Client: How does an antibody grip a site where leucines, alanines and exposed backbone lie among charged side chains? My target is an XRE family transcriptional regulator from Alphaproteobacteria.

Target: MSGRGRLAWNLRLLRGARGLSQETLAVDAGVAAPYLSGIERGVRNPTVDVLDRLAGALGVEIDALLRAPDADDTPPMPLRAGRKPGRPRTPKAGYTG

Starting antibody Fv: VH: QVQLVQSGAEVKKPGASVKVSCKASGYSSTLRNINWVRQAPGQGLEWMGWINFYNGKADYAQKVQGRVTMTADTSTSTAYMDLRSLRSDDTAVYYCARLYYSSKDYGLNVWGQGTTVTVSS VL: DIVMTQTPLSLSVTPGQPASISCKSSQSRSHGDVSLFFYWYLQKPGQPPQLLIYEASKRASGVPDRFSGSGSGTDFTLKISRVEAEDVGIYYCMQLAQLRPTFGQGTKVEIK

Predicted starting complex, target first:
């Protein structure tokens, strides 16, 4: 898994664990919401300073943002493009933690 | 290594307040989240809340919501827990702890030595 | 709210015999890797809790290999292959999936 792939996966995981929307996390981390959305889709290459702000806003060490899956984990699914905040889009309803 | 050093034991009467401090020291003294966990005599561990040093946000357990304030002073690397309107069942050892997610074991879980707070008439 | 339920709550063990502690979570909160947020602690008498196991199965630095963790989903187990006198204390499971620590009730382990 690429560095951007790990970042996208771990940000979605950790943000979901906090119960935060992308918009709320973006405000807390001082980044634009479309930029955060791009990071979570794996299409942005943020700076270390941006990673530091995201980790701080999530209350985690920066290494948590780049954690590799365990060897026995299912490979991450491809990220979906163009999702909107506030609800899961396909195949509906309540996907995330 | 990071160490968490807490303020000393306190004896209080019902209705008073207590403010416990938790100072980070060592190589990496910058704190992100500091959790407060208490343990009444003979009882288990009870999470009270956390304070995020980065943005000043706090999150409190429902059981203590409204009576507790957690703050952070980044200039001194010190977290504070202020518990008001004390009752006898607030008698406990109060721990500060760095309990947050990391992919590595060291630096992940660091506990202060504990502060005994006794509430008695 | 996540509730962590430990069994047994108390355990008396003959030295050298195995011990097993179960911890069940009321629900899973993470995608595909629930064990990331699962920990075991030992609190020896008069001490703060100390980390034994992180990520459900990984021993913390300095923890003897007689301690092992396993499990996934909502069911996790700590095993001590041969209990020794220094293993006396209270064992806690903890999960951190929502960045709100949730502890089990504790399991007191004593030597008989």
């Amino acid at each position: 898994m690429s560095g951007r792939g790990r970042l996208a996966w771990n940000l979605r995981l950790l943000r979901g664990a906090r119960g935060l929307s992308q918009e709320t996390l973006a405000v807390d981390a001082g980044v634009a919401a479309p930029y955060l959305s791009g990071i979570e889709r794996g299409v942005r290459n943020p700076t270390v300073d941006v990673l530091d702000r995201l980790a701080g806003a999530l209350g985690v060490e920066i290494d948590a943002l780049l954690r590799a899956p365990d060897a026995d984990d299912t490979p991450p699914m491809p990220l979906r493009a163009g999702r909107k905040p506030g609800r899961p889009r396909t195949p509906k309803a309540g996907y995330t933690g | 290594q990071v160490q968490l050093v807490q303020s000393g034991a306190e004896v209080k009467k019902p209705g008073a307040s207590v403010k416990v401090s938790c100072k980070a020291s060592g190589y990496s003294s910058t704190l992100r989240n500091i959790n407060w966990v208490r343990q009444a005599p003979g009882q288990g561990l009870e999470w009270m809340g956390w304070i995020n040093f980065y943005n000043g946000k706090a999150d409190y357990a429902q059981k203590v919501q409204g009576r507790v304030t957690m703050t952070a002073d980044t200039s001194t690397s010190t977290a504070y827990m202020d518990l008001r309107s004390l009752r006898s069942d607030d008698t406990a050892v109060y721990y500060c702890a760095r309990l947050y997610y990391s992919s590595k074991d060291y630096g992940l879980n660091v506990w202060g030595q504990g502060t005994t707070v006794t509430v008695s008439s | 709210d996540i509730v962590m339920t430990q069994t047994p709550l108390s355990l008396s063990v003959t030295p050298g015999q195995p011990a097993s502690i179960s911890c069940k979570s009321s629900q899973s909160r993470s995608h595909g890797d629930v064990s990331l947020f699962f920990y075991w602690y030992l609190q020896k008498p008069g001490q703060p809790p100390q980390l034994l196991i992180y990520e459900a199965s990984k021993r913390a630095s300095g923890v003897p290999d007689r301690f092992s963790g396993s499990g996934s989903g909502t069911d996790f187990t700590l095993k001590i292959s041969r209990v020794e006198a220094e293993d006396v204390g209270i064992y806690y499971c903890m999960q951190l999936a929502q960045l709100r620590p949730t502890f089990g009730q504790g399991t007191k382990v004593e030597i008989k």

Consultant: It has to cover the nonpolar surface without stranding polar groups away from water. All structures and binding outcomes here are computed, not measured. H: and L: mark the antibody's heavy and light chains, target residues have no prefix, and numbering is sequential along each chain.

Client: What do H:Y101F and L:L99I do?

Consultant: They are predicted to be tolerated, without benefit, so the starting design stays. In CDR-H3, H:F101 lacks the hydroxyl and loses the hydrogen bond to R67, but keeps L14 and A64 and adds V60. In CDR-L3, L:I99 only grazes R18, where leucine rested. The pose shifts too, and gains may offset losses.

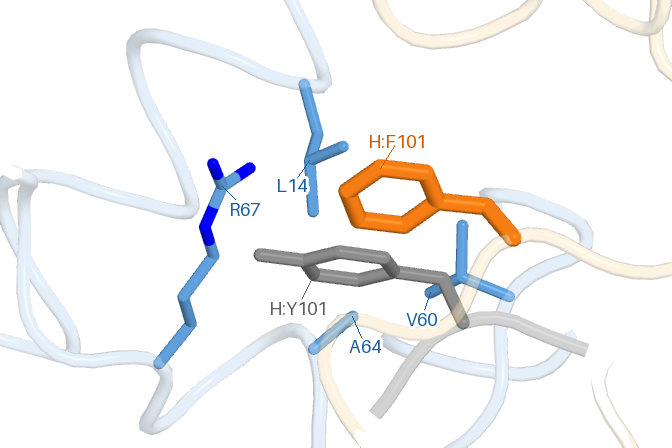
H:Y101F near L14, V60, A64 and R67, with the old side chain gray, the new orange and target residues blue. These views use one predicted model apiece and draw its polar contacts as dashes; the text goes by what most predictions agree on, which may be fewer bonds.

Client: And H:R32K, L:H31F and L:D33N?

Consultant: This variant is expected to enhance affinity and becomes the best design so far. In CDR-H1, H:K32 trades arginine's salt bridge with D52 for contact with G59 and E61. Previously idle CDR-L1 positions engage: L:F31 covers G16 and A17, and L:N33 hydrogen-bonds to D73. The pose shifts, bonding H:N33 and H:N52 to the backbone of G59 and A57 respectively, while H:R98 loses its bridge to E61. No single mutation can take the credit.

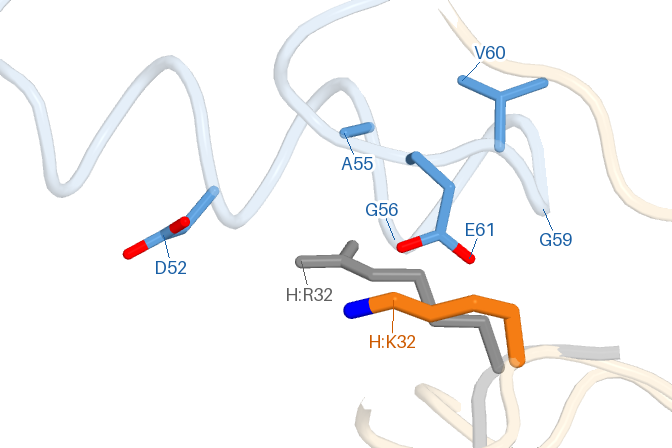
H:R32K with D52, G59 and E61.

Client: What about H:S103T, L:F37I and L:L99D?

Consultant: They are predicted to be severely damaging and are dropped. No reliable pose emerges, so only the old contacts offer clues: H:S103 bonds to D63, L:F37 covers L13 and A17, and L:L99 lies against R18. Smaller or charged light-chain replacements may forfeit that packing.

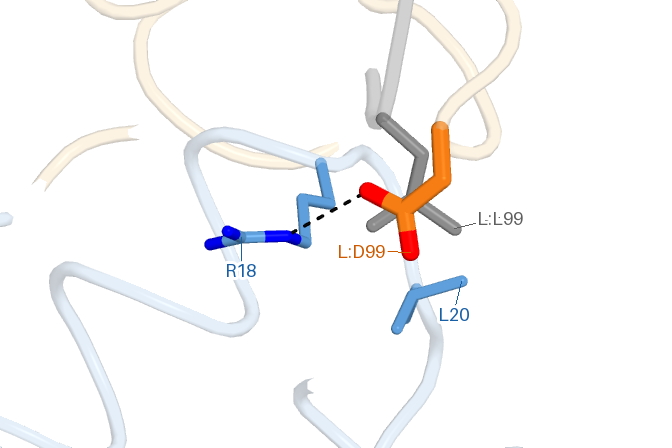
L:L99D beside R18 and L20.

Client: How do H:Y54E, L:E55W and L:Q98E fare?

Consultant: They are expected to reduce affinity sharply and are discarded, with no dependable pose. Glutamate plausibly cannot replace the CDR-H2 ring of H:Y54 against R53, G56 and A57, and tryptophan cannot keep the L:E55 salt bridge to R67. L:Q98 bonds to A17 through its backbone, leaving its side chain's role unclear.

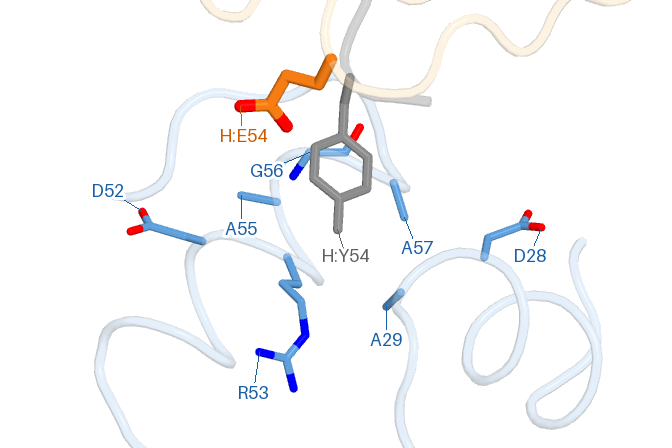
H:Y54E laid onto the earlier pose, near D28, R53, G56 and A57.

Client: Suppose we take H:Y54W, H:Y100R and H:S103N?

Consultant: That is predicted to be tolerated, leaving the best design so far unchanged. The larger H:W54 extends to D28 and A29, and H:R100 adds a salt bridge to its E61 contact. However, H:N103 loses serine's hydrogen bonds to D63, perhaps cancelling those gains.

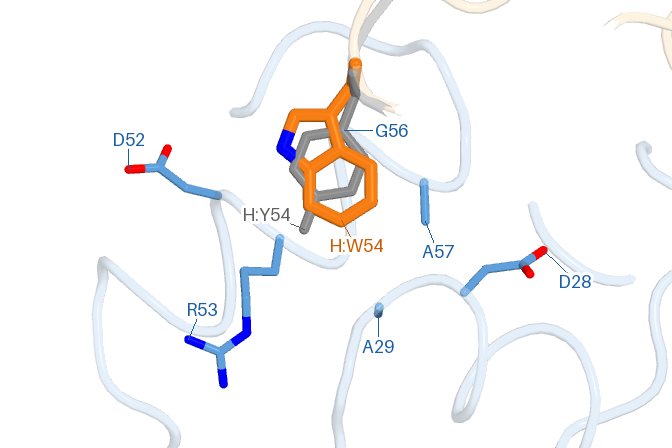
H:Y54W with D28, A29, R53, G56 and A57.

Client: What of H:S102D, L:F31L and L:L36H?

Consultant: The variant is predicted to be damaging and is set aside. Its pose is uncertain, but H:D102 would put an acid where serine touches E61, inviting repulsion. The other mutations may disturb the packing of L:F31 against G16 and A17, and of L:L36 against L13 and R67.

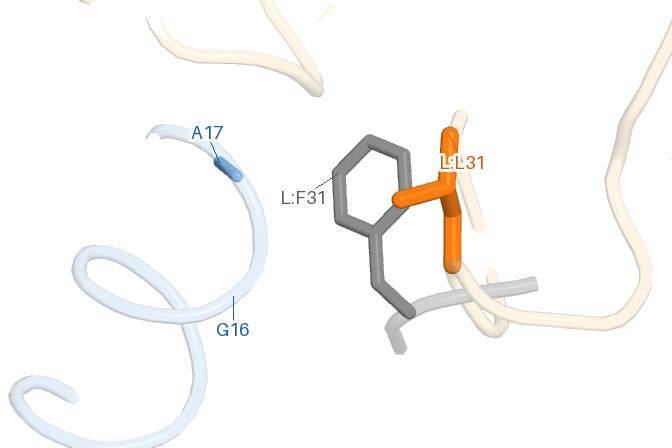
L:F31L laid onto the earlier pose, beside G16 and A17.

Client: And H:K104R, H:D105L and L:S35K?

Consultant: These are expected to enhance affinity greatly and are carried forward. None of the old side chains holds a steady contact. Now H:R104 forms a salt bridge with D70, L:K35 forms one with D72, and H:L105 leans on R67, although H:S103 loses a bond to D63. Added positive charge probably suits this acidic loop, but the contributions cannot be separated.

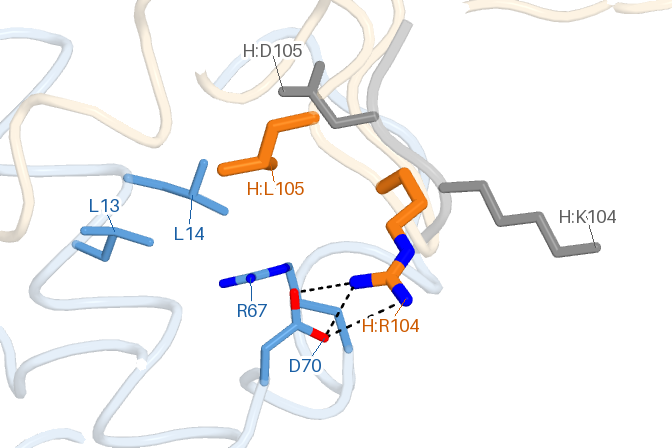
H:D105L and H:K104R with L13, L14, R67 and D70.

Client: What happens with H:N52K and L:F31Y?

Consultant: The pair is predicted to be highly damaging and is rejected. H:K52 loses asparagine's hydrogen bonds to the G56 and A57 backbone, the pose shifts, and H:K57 parts from D28. L:Y31 keeps G16 and adds A17, so losing the short amide seems the likelier cause.

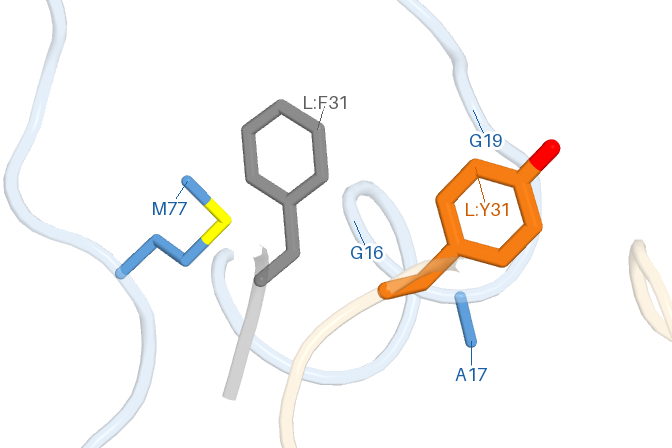
L:F31Y near G16, A17, G19 and M77.

Client: And L:F31Y with H:K32H?

Consultant: This is expected to reduce affinity, so neither is kept. H:H32 loses lysine's contacts with G59 and E61, possibly for lack of reach. L:Y31 touches G16 and M77, but since it appears in both unfavorable pairs, it may share the blame.

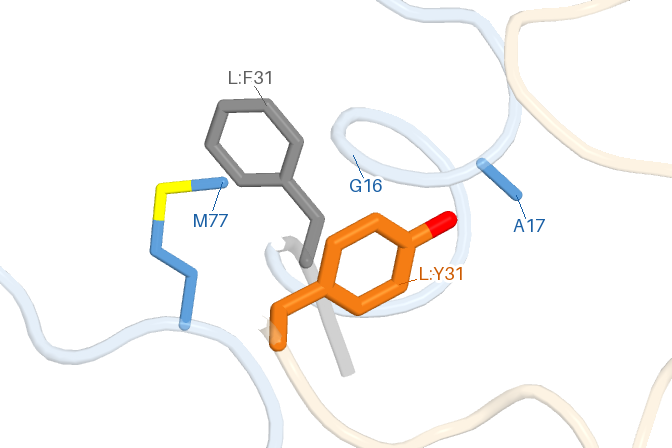
L:F31Y near G16, A17 and M77.

Client: How about H:Y101F with L:S30V?

Consultant: It is predicted to be advantageous and becomes the best design so far. Like tyrosine, H:F101 sits against L14 and V60 with a backbone bond to E61. L:V30 merely brushes M77, where serine had no steady partner. These contacts hardly explain the gain, though tyrosine here has no R67 bond left to lose.

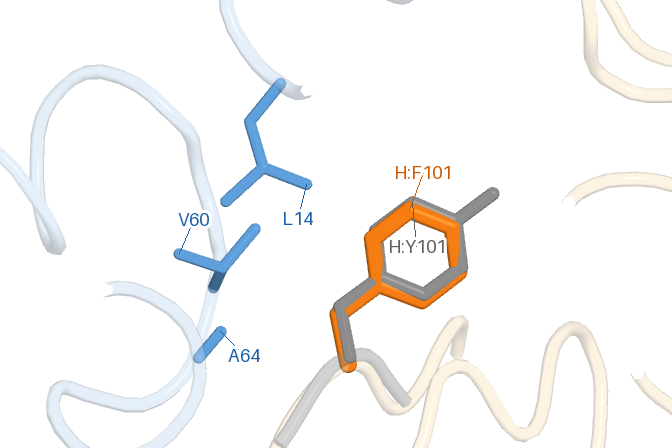
H:Y101F with L14, V60 and A64.

Client: What do H:F101R and L:L36Y bring?

Consultant: They are expected to reduce affinity steeply and are left behind. H:R101 keeps V60 and the backbone bond but loses L14, and charge probably suits that nonpolar patch poorly. L:Y36 adds contact with W9 and R67 and hydrogen bonds to D73 and the D70 backbone, while H:R104 loses D70. New contacts alone guarantee nothing.

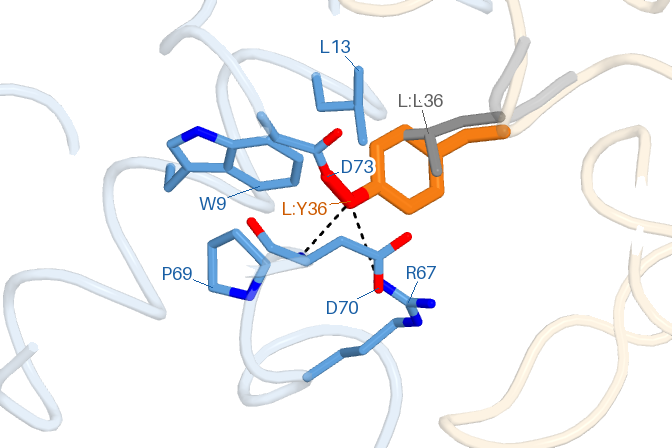
L:L36Y among W9, L13, R67, D70 and D73.

Client: And H:Y54V, H:Y100R and H:F101L?

Consultant: The combination is predicted to be damaging and is not adopted. Each mutation removes a ring: H:V54 loses R53 and A57, H:R100 scarcely reaches E61, and H:L101 loses L14. Since H:Y100R appears in an earlier tolerated variant, I suspect the smaller side chains.

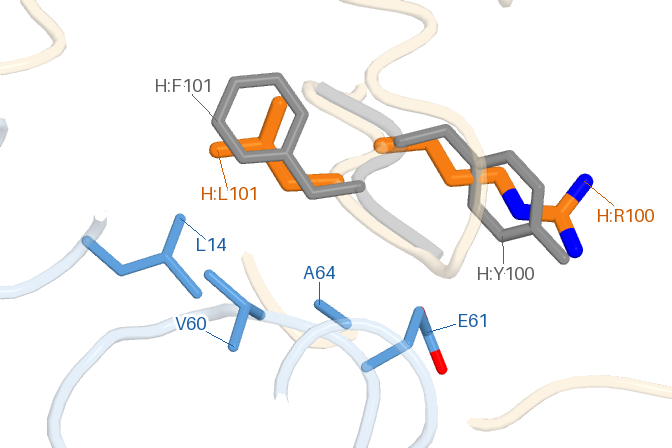
H:F101L and H:Y100R with L14, V60, E61 and A64.

Client: What if we restore starting residues with H:K32R, H:F101Y and H:R104K?

Consultant: That is expected to reduce affinity, so the best design so far stands. H:R32 swaps E61 for V60, H:Y101 matches phenylalanine's contacts, and H:K104 loses the D70 salt bridge. Arginine's longer reach may matter there, since the charge is the same.

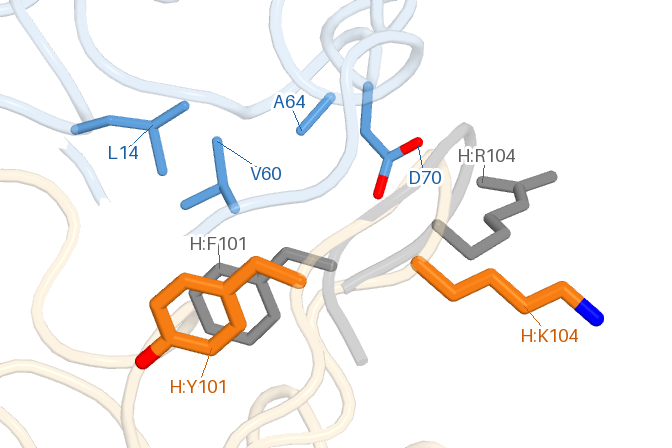
H:F101Y and H:R104K with L14, V60, A64 and D70.

Client: How do H:N55L, L:L36F and L:K58N compare?

Consultant: They are predicted to be damaging and are dropped. H:L55 fits more closely against D28 and A57 than asparagine, but L:F36 loses L13, and L:N58, in CDR-L2, gives up a salt bridge to D70. Either loss could be responsible.

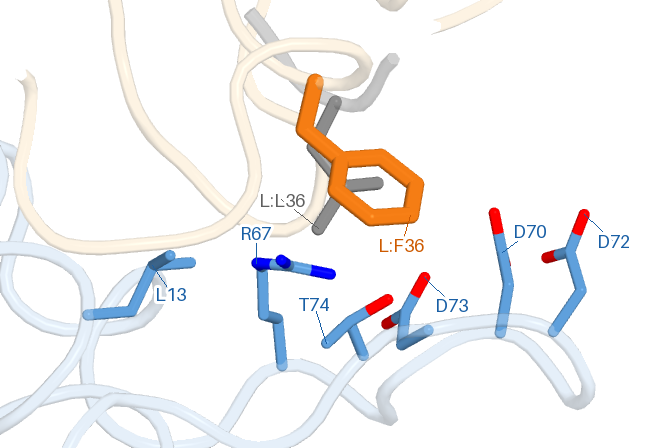
L:L36F near L13, R67, D70 and D73.

Client: And H:S28N with L:P101Y?

Consultant: This variant is predicted to be tolerated, with no real change, and is not kept. Neither position steadily touches the target before or after.

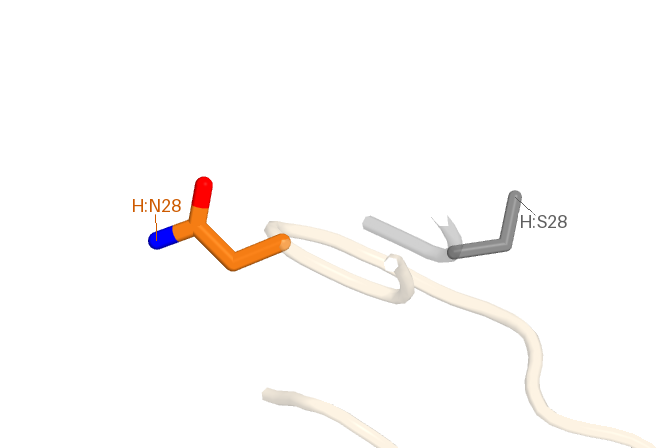
H:S28N, with the old binder laid onto the new pose and no target residue close enough to draw.

Client: Which design comes out best overall?

Consultant: The one carrying H:R32K, H:Y101F, H:K104R, H:D105L, L:S30V, L:H31F, L:D33N and L:S35K. Together they are expected to enhance affinity greatly over the start, and the interface is modelled with confidence.

Final design: VH: QVQLVQSGAEVKKPGASVKVSCKASGYSSTLKNINWVRQAPGQGLEWMGWINFYNGKADYAQKVQGRVTMTADTSTSTAYMDLRSLRSDDTAVYYCARLYFSSRLYGLNVWGQGTTVTVSS VL: DIVMTQTPLSLSVTPGQPASISCKSSQSRVFGNVKLFFYWYLQKPGQPPQLLIYEASKRASGVPDRFSGSGSGTDFTLKISRVEAEDVGIYYCMQLAQLRPTFGQGTKVEIK

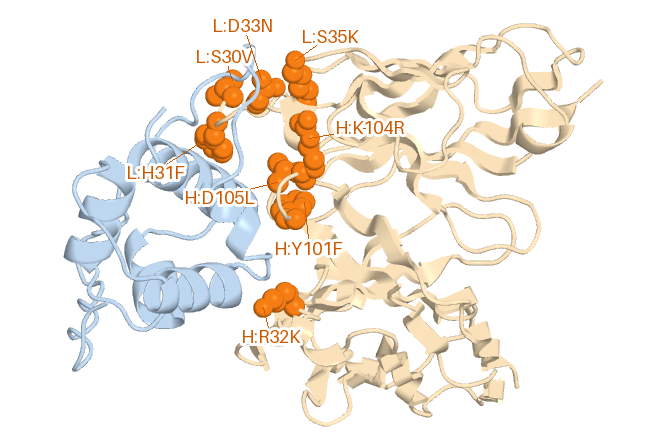
The final complex, with the target pale blue, the binder pale orange and side chains that differ from the start as orange spheres.

Client: So what does this target want?

Consultant: The predictions favor positive charge facing the acidic loop: H:R104 and L:K58 at D70, and L:K35 at D72. On the helices they favor aromatic and nonpolar cover, with H:F101 on L14 and nearby V60, L:L36 and L:F37 on L13, H:W50 and L:L99 on R18, and a large ring such as H:Y54 along R53, G56 and A57. Exposed backbone from G56 to G59 suits the short amides of H:N52 and H:N33, with H:K32 alongside.

They argue against shrinking those rings, putting charge against L14, placing acid beside E61, or replacing the backbone-bonding H:N52 with lysine. Because the mutations come in groups, each single-position preference remains an inference.